The target was phytoene synthase from Rhodospirillales.

Target sequence: MPDSARQPRTPDLSMMGEEVRRQDRDRFMTALFAPEDRREDLFALYAFNADVAGIREKVSEPMMGLMRLQFWRDLLEGVFEKGTPPPTHPTAEALIGAIRRRNLPREPFDTLLEARERDMDDQPPDDREAFLAYARGTGGSVQRLAACILGAGDEETLAAADAVGTAWAITGLLRAVPFHAAQNRVYLPAAELTGRGIDGYVVAAGKPHDAVAAVAADLAGAARARLAEARGLRGRVSRAALPALLPAVLADGYLKRLQRLGWNVYHPDLGRVDVRPLRLTAAAFLSRY

Starting minibinder: MTEEQREAAFEEVESTIRYRIKMGDDYNTDSLALHGLYWLEAYAAAKGATIPRDEIRRRIAEV

Computed backbone of the complex, before any changes:
Amino acid sequence: MPDSARQPRTPDLSMMGEEVRRQDRDRFMTALFAPEDRREDLFALYAFNADVAGIREKVSEPMMGLMRLQFWRDLLEGVFEKGTPPPTHPTAEALIGAIRRRNLPREPFDTLLEARERDMDDQPPDDREAFLAYARGTGGSVQRLAACILGAGDEETLAAADAVGTAWAITGLLRAVPFHAAQNRVYLPAAELTGRGIDGYVVAAGKPHDAVAAVAADLAGAARARLAEARGLRGRVSRAALPALLPAVLADGYLKRLQRLGWNVYHPDLGRVDVRPLRLTAAAFLSRY
Amino acid sequence: MTEEQREAAFEEVESTIRYRIKMGDDYNTDSLALHGLYWLEAYAAAKGATIPRDEIRRRIAEV
Repeated sequence: MPDSARQPRTPDLSMMGEEVRRQDRDRFMTALFAPEDRREDLFALYAFNADVAGIREKVSEPMMGLMRLQFWRDLLEGVFEKGTPPPTHPTAEALIGAIRRRNLPREPFDTLLEARERDMDDQPPDDREAFLAYARGTGGSVQRLAACILGAGDEETLAAADAVGTAWAITGLLRAVPFHAAQNRVYLPAAELTGRGIDGYVVAAGKPHDAVAAVAADLAGAARARLAEARGLRGRVSRAALPALLPAVLADGYLKRLQRLGWNVYHPDLGRVDVRPLRLTAAAFLSRY
Repeated sequence: MTEEQREAAFEEVESTIRYRIKMGDDYNTDSLALHGLYWLEAYAAAKGATIPRDEIRRRIAEV
């Protein structure tokens, strides 16, 4: 009897997989294209990132947020320097497993945690350079680690992952403007606002404004420039890193949506998760981010 | 979410998986099936609806 094809496998998600699906659905969807064992380590990284990214919203005072960041610093110190057994914290345990299994570098974790201290500062970044450094320190660091998890730690692949992660963080910051405004928080750079005759209070007011749209368009241009840099490396990057580079495809979609909305960062459609039909699947088929 | 939208979304996923089965690559078929499952879940949620995962799994298994 000819055996045509076996049924496709769709196993249940792990605890970390469910956490990432809830907290960071976009990265969750990109991770599904990784080999199964690497995928679980990506889930550990992305669950850790979601935990760290969410600290400011979970604490009543910045001091408590700094204490939560210090927990992660102490944990990483124990893992990298002392060989300390993992704690019973599920995300920490999963992350330590991924670090040891994949021999992950320490430096991107340190950079990420240092960048996240800014979340406890109520002031906007001073200028465009500070804004971009934050985006790179957060999103860039995470996607560099994702590439390492995928076995793709060569210099050009890490540069592409850094650029994609930076662009992803910029895109996320633009999508988050109304969420931050509702909390009297502004991540748009102060000098860019001042250069257009406004300040953070105008952004926090939560209403469409031509100067805010102009700053958003400029920062979207910075995100697109980083995507172009990553794409200029296509012939030199490891194909194994594709799941870490697929956020570039999602960033394109959100940036095009924002542009179609006239750069209105307060438009409710900007906050909606991108569920465009199979664009991510097509990118994966073509091995093209 | 209308039944028409629901069936169109299923057909999009199923046709993609069906094409990959024809190509004979089991790893890529499993990845597409898994992606299709969670894409349908997210697509339904964006339309204010829920498609249970077990229902999606059953449809995919019949491809």

All structures and outcomes here were computed, and none was measured in an assay.

The first mutant, L37V, was built on the starting design, which served as the initial template. It shortened a leucine in the binder's second helix that rested against target T10. The mutant was predicted to bind far less avidly than the template. No reliable binding pose emerged, so leucine stayed. Valine has less reach and is less suited to helices, and either may have mattered.

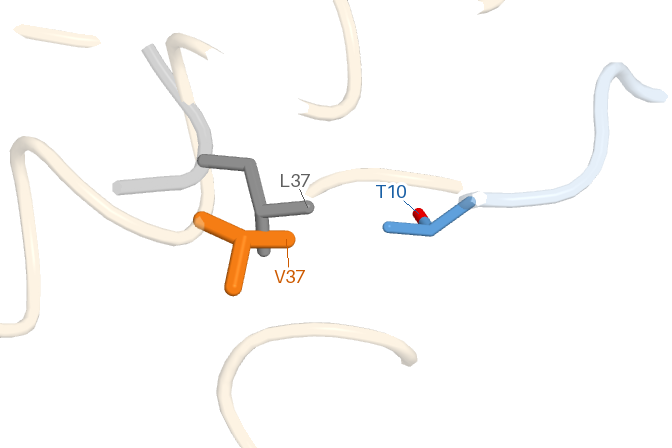
L37V beside target T10, with the old side chain gray, the new one orange and target residues blue. These views use one predicted model apiece and draw its polar contacts as dashes; the description keeps to bonds found in a majority of the models.

D30A removed a helix 2 carboxylate that formed a salt bridge with target R6 and lay against target R9, hydrogen bonding to its backbone. The mutant likely ranked below the template as a binder. Alanine only grazed R9, and although binder I17 reached target P8, binder L32 left target F285. Losing the polar interactions probably accounted for the decline.

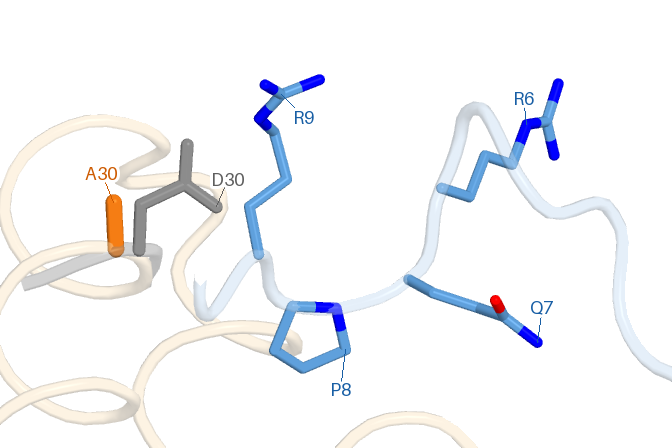
D30A with target R6, Q7, P8 and R9.

Y27Q replaced a helix 2 tyrosine that leaned on target P35. The substitution produced a predicted gain in binding, and this mutant became the template. Glutamine kept the P35 contact, while binder A33 and L37 lost their contacts with target P8 and T10, respectively. The contacts did not explain the gain, though a smaller polar side chain may have suited this target loop better.

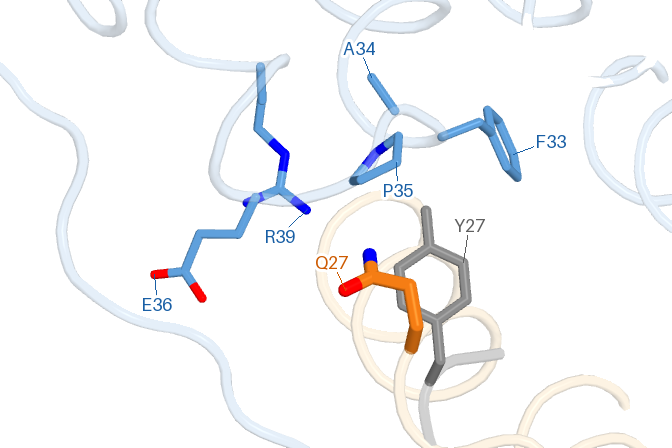
Y27Q with target A34, P35, E36 and R39.

L32I+Y43L changed two helix 2 residues: L32 had touched target T281 and F285, and Y43 had touched target V275. The mutant was expected to fall far short of the template in binding. It could not be placed on the target with confidence. Either branching close to the backbone at position 32 or the missing ring at 43 could have spoiled the fit.

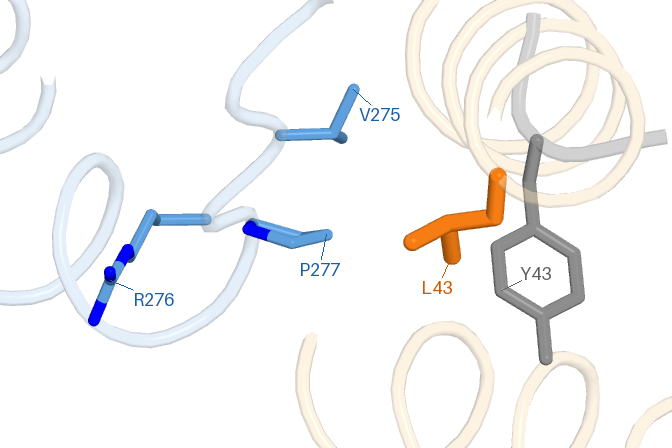
Y43L with target V275, R276 and P277.

W39Y+R57P altered a helix 2 tryptophan lying against target V275 and a helix 3 arginine that hydrogen bonded to target T10 and formed a salt bridge with target D12. Modelled binding was far less avid than the template's, and no dependable complex formed. Proline both removes the charge and tends to break helices, a plausible cause, but the smaller ring at 39 was not tested separately.

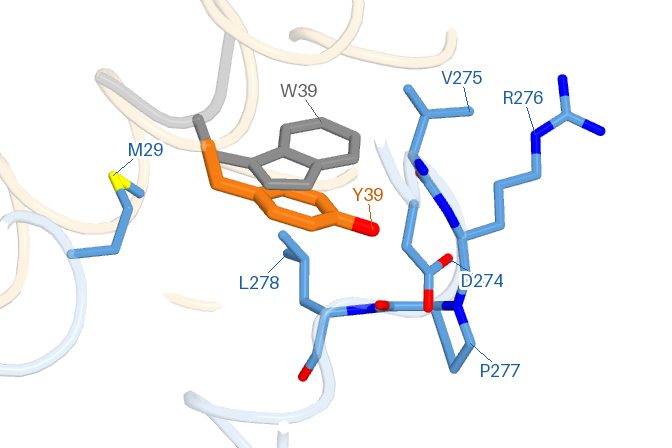
W39Y with target M29, V275, P277 and L278.

R18M exchanged a helix 1 arginine that had no consistent contact with the target. The mutant likely ranked far below the template as a binder. Its pose was uncertain, and the interface contacts offered no explanation. The arginine may have helped to stabilize the binder's own fold.

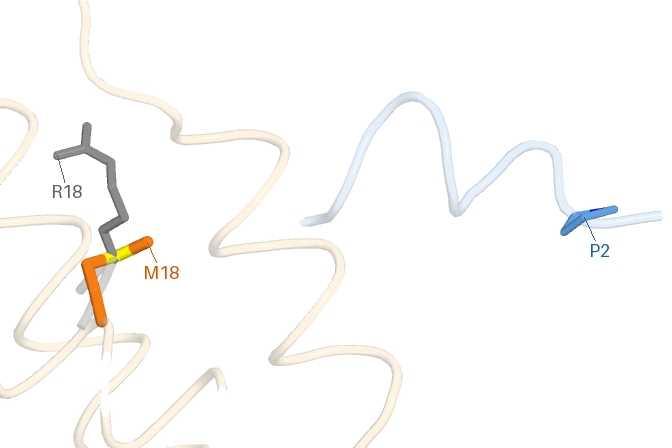
R18M with target P2.

R20A+H35Y trimmed a helix 1 arginine that touched target F285 and enlarged a helix 2 histidine nestled against target M29 and F33. Together they produced a large gain in predicted binding, and both entered the template. A20 made no lasting contact, while Y35 kept both of histidine's partners and added target L278. Binder L32 also met target F33. A larger ring plausibly filled this hydrophobic patch better, although the credit could not be divided between the substitutions.

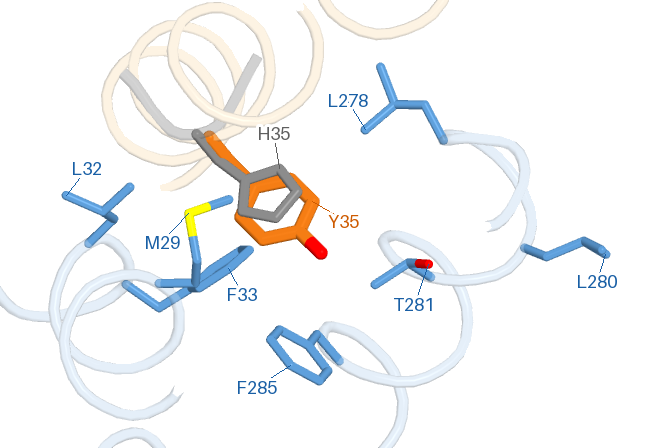
H35Y with target M29, F33, L278 and L280.

D26W+S31W put two tryptophans into helix 2. D26 had formed a salt bridge with target R6, and S31 had touched target F33 while hydrogen bonding to the backbone of target L32. The mutant was expected to bind far more weakly than the template, and it found no convincing pose. A serine so near the target backbone probably left little room for tryptophan, though losing the charge at 26 may also have hurt.

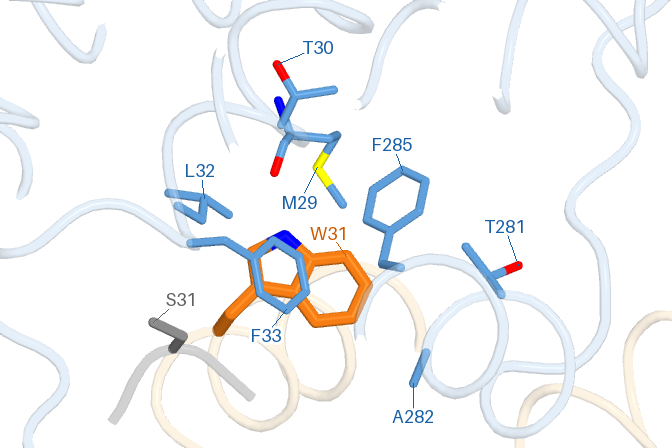
S31W with target M29, L32, F33 and F285.

G36A+R57G added a methyl group at a helix 2 position without a stable target contact and removed the arginine side chain that engaged target T10 and D12. The mutant was predicted to bind far less avidly than the template. Its placement was unreliable. Both mutants lacking R57 had now fared badly, suggesting that its polar contacts mattered, but each carried a second substitution, and alanine at 36 could have crowded the fold.

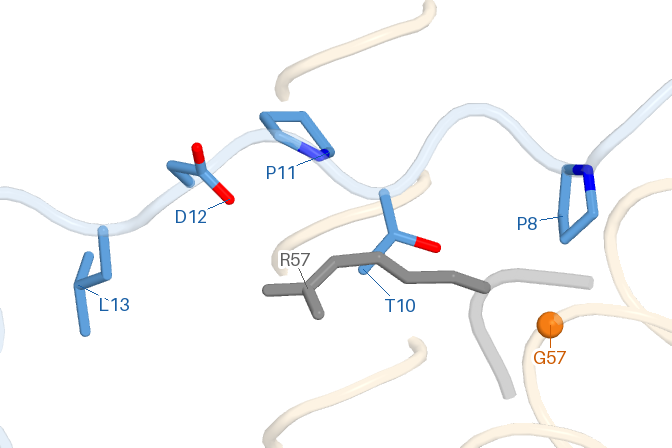
R57G with target T10, P11 and D12.

L32W+Y35T enlarged a leucine touching target F33 and shrank the tyrosine that met target M29, F33 and L278. This mutant likely ranked far below the template as a binder. W32 reached target F33, T281 and F285, and binder M23 also met F285, but T35 lost L278. Extra contacts nearby apparently could not replace the ring at 35, or the tryptophan itself fitted poorly.

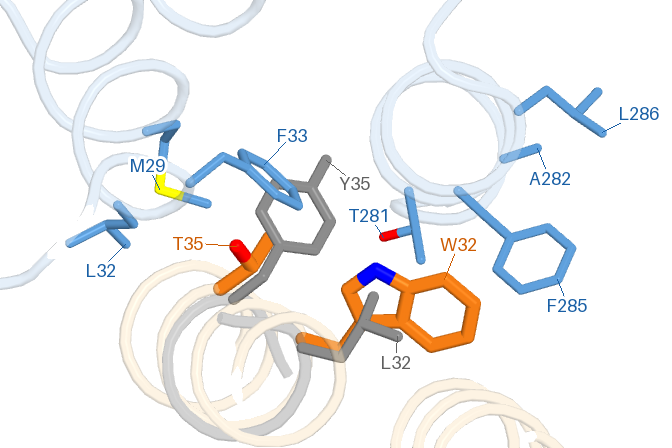
L32W+Y35T with target M29, F33, T281 and F285.

Y35F removed only the hydroxyl from that same tyrosine, seated against target M29, F33 and L278. It produced essentially no net change in predicted binding, so the template kept Y35. Phenylalanine retained those partners and added target T281 and F285. The hydroxyl thus seemed dispensable, and touching more residues did not by itself bring a gain.

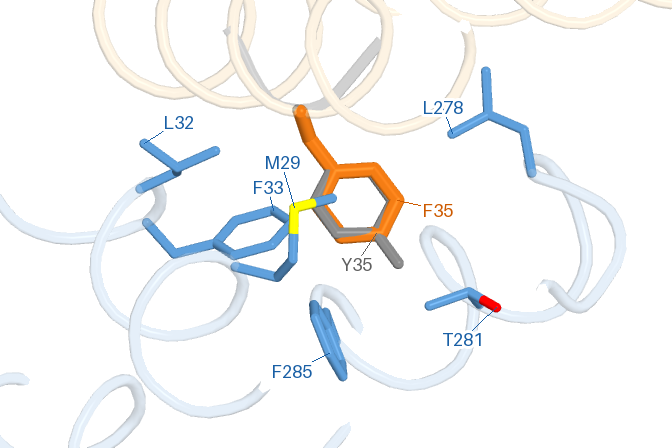
Y35F with target M29, F33, L278, T281 and F285.

E12F+Y35F paired that substitution with a change to a helix 1 glutamate lying against target P277 and L278. The mutant was expected to surpass the template in binding, and both substitutions were carried forward. F12 kept glutamate's partners, F35 touched target M29, F33, V275, P277 and L280, and binder S31 gained a hydrogen bond to the backbone of target F33. Because Y35F alone had been neutral, the gain pointed to E12F, by itself or in concert with F35. Proline and leucine probably made better neighbors for a nonpolar ring than for a carboxylate.

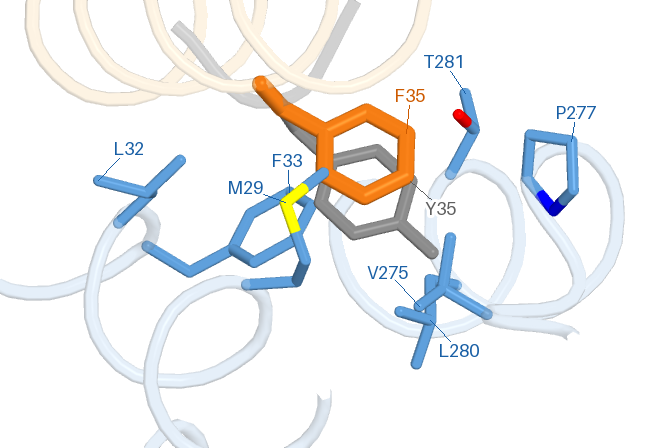
Y35F with target M29, F33, V275, P277 and L280.

D30N neutralized the aspartate that lay against target R9 and hydrogen bonded to its backbone. The mutant was predicted to bind less avidly than the template. Asparagine preserved both interactions, but other contacts shifted: binder S31 lost its hydrogen bond to target F33, for example, while binder W39 gained one to target V275. Since alanine had also done worse here, the negative charge probably helped near the target's arginines.

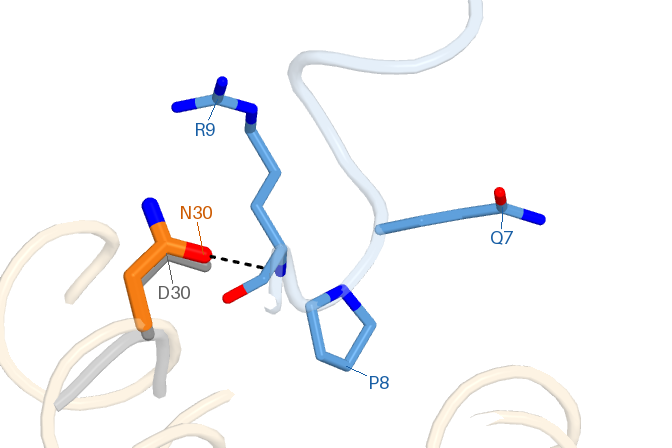
D30N with target Q7, P8 and R9.

I17Y+F35V changed a helix 1 isoleucine touching target P8 and the phenylalanine spanning target M29, F33, V275, P277 and L280. The mutant likely ranked far below the template as a binder. Y17 still touched P8, while V35 gained target L32 but lost V275, P277 and L280. Binder D30 and S31 each lost a hydrogen bond to the target backbone. Valine seemed too short to bridge the patch, echoing threonine, although I17Y may have contributed.

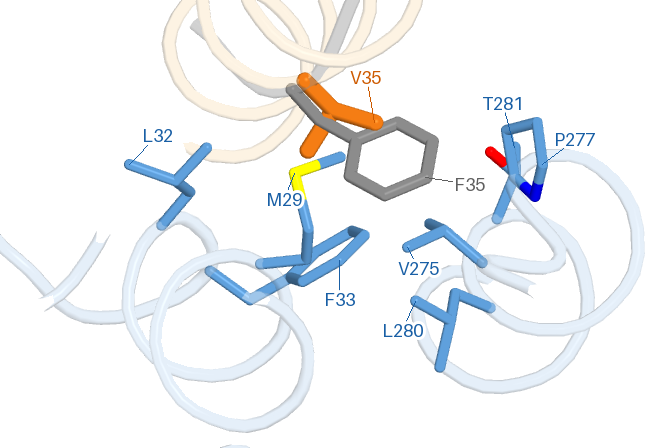
F35V with target M29, F33, V275, P277 and L280.

Q27N+L34P shortened the glutamine beside target P35 and put proline in place of a helix 2 leucine touching target T10 and L32. The mutant was expected roughly to equal the template in binding and was not adopted. N27 lost P35, and P34 only brushed its target neighbors. Binder D30 traded target R9 for a backbone hydrogen bond to target R39, while binder I21 and N28 reached target P8 and F285, respectively. This rearrangement may have offset the usual cost of proline in a helix.

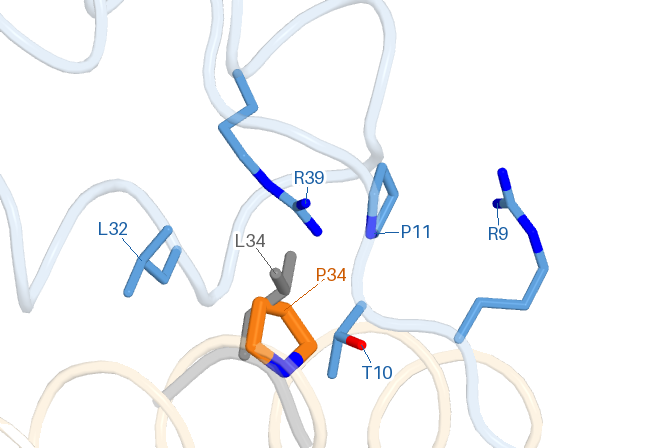
L34P with target R9, T10, L32 and R39.

The best design carried E12F+R20A+Y27Q+H35F relative to the start. It was predicted to bind far better than the starting design, with a confidently modelled interface.

Final sequence: MTEEQREAAFEFVESTIRYAIKMGDDQNTDSLALFGLYWLEAYAAAKGATIPRDEIRRRIAEV

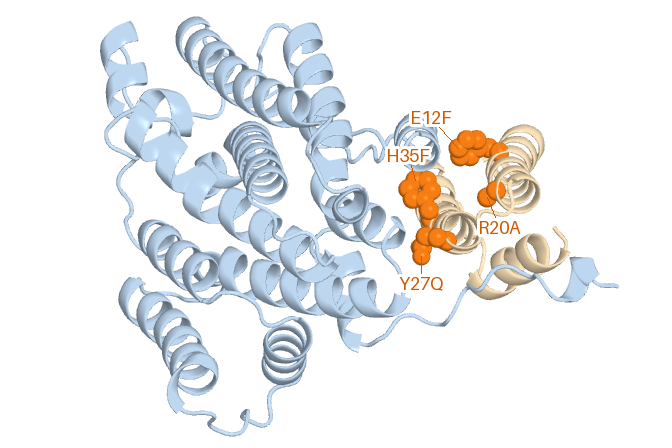
The final complex, with the target pale blue, the binder pale orange and the side chains that differ from the start as orange spheres.

Overall, the predictions favored nonpolar rings against the target's hydrophobic surface: phenylalanine or tyrosine at binder position 35, facing target M29 and F33, and phenylalanine at 12, facing target P277 and L278. Binder L32, W39 and the untested Y38 extended that packing. Along the target's loops, they favored aspartate at 30 and glutamine over tyrosine at 27, and they were consistent with keeping a small hydrogen bonding residue at 31 and arginine at 57, opposite target D12. Alanine was acceptable at 20. They argued against neutralizing binder D30, shortening L37 to valine or replacing R18 with methionine. Less directly, because the evidence came from paired substitutions, they discouraged small side chains at 35, tryptophan at 31 or 32, and the loss of R57.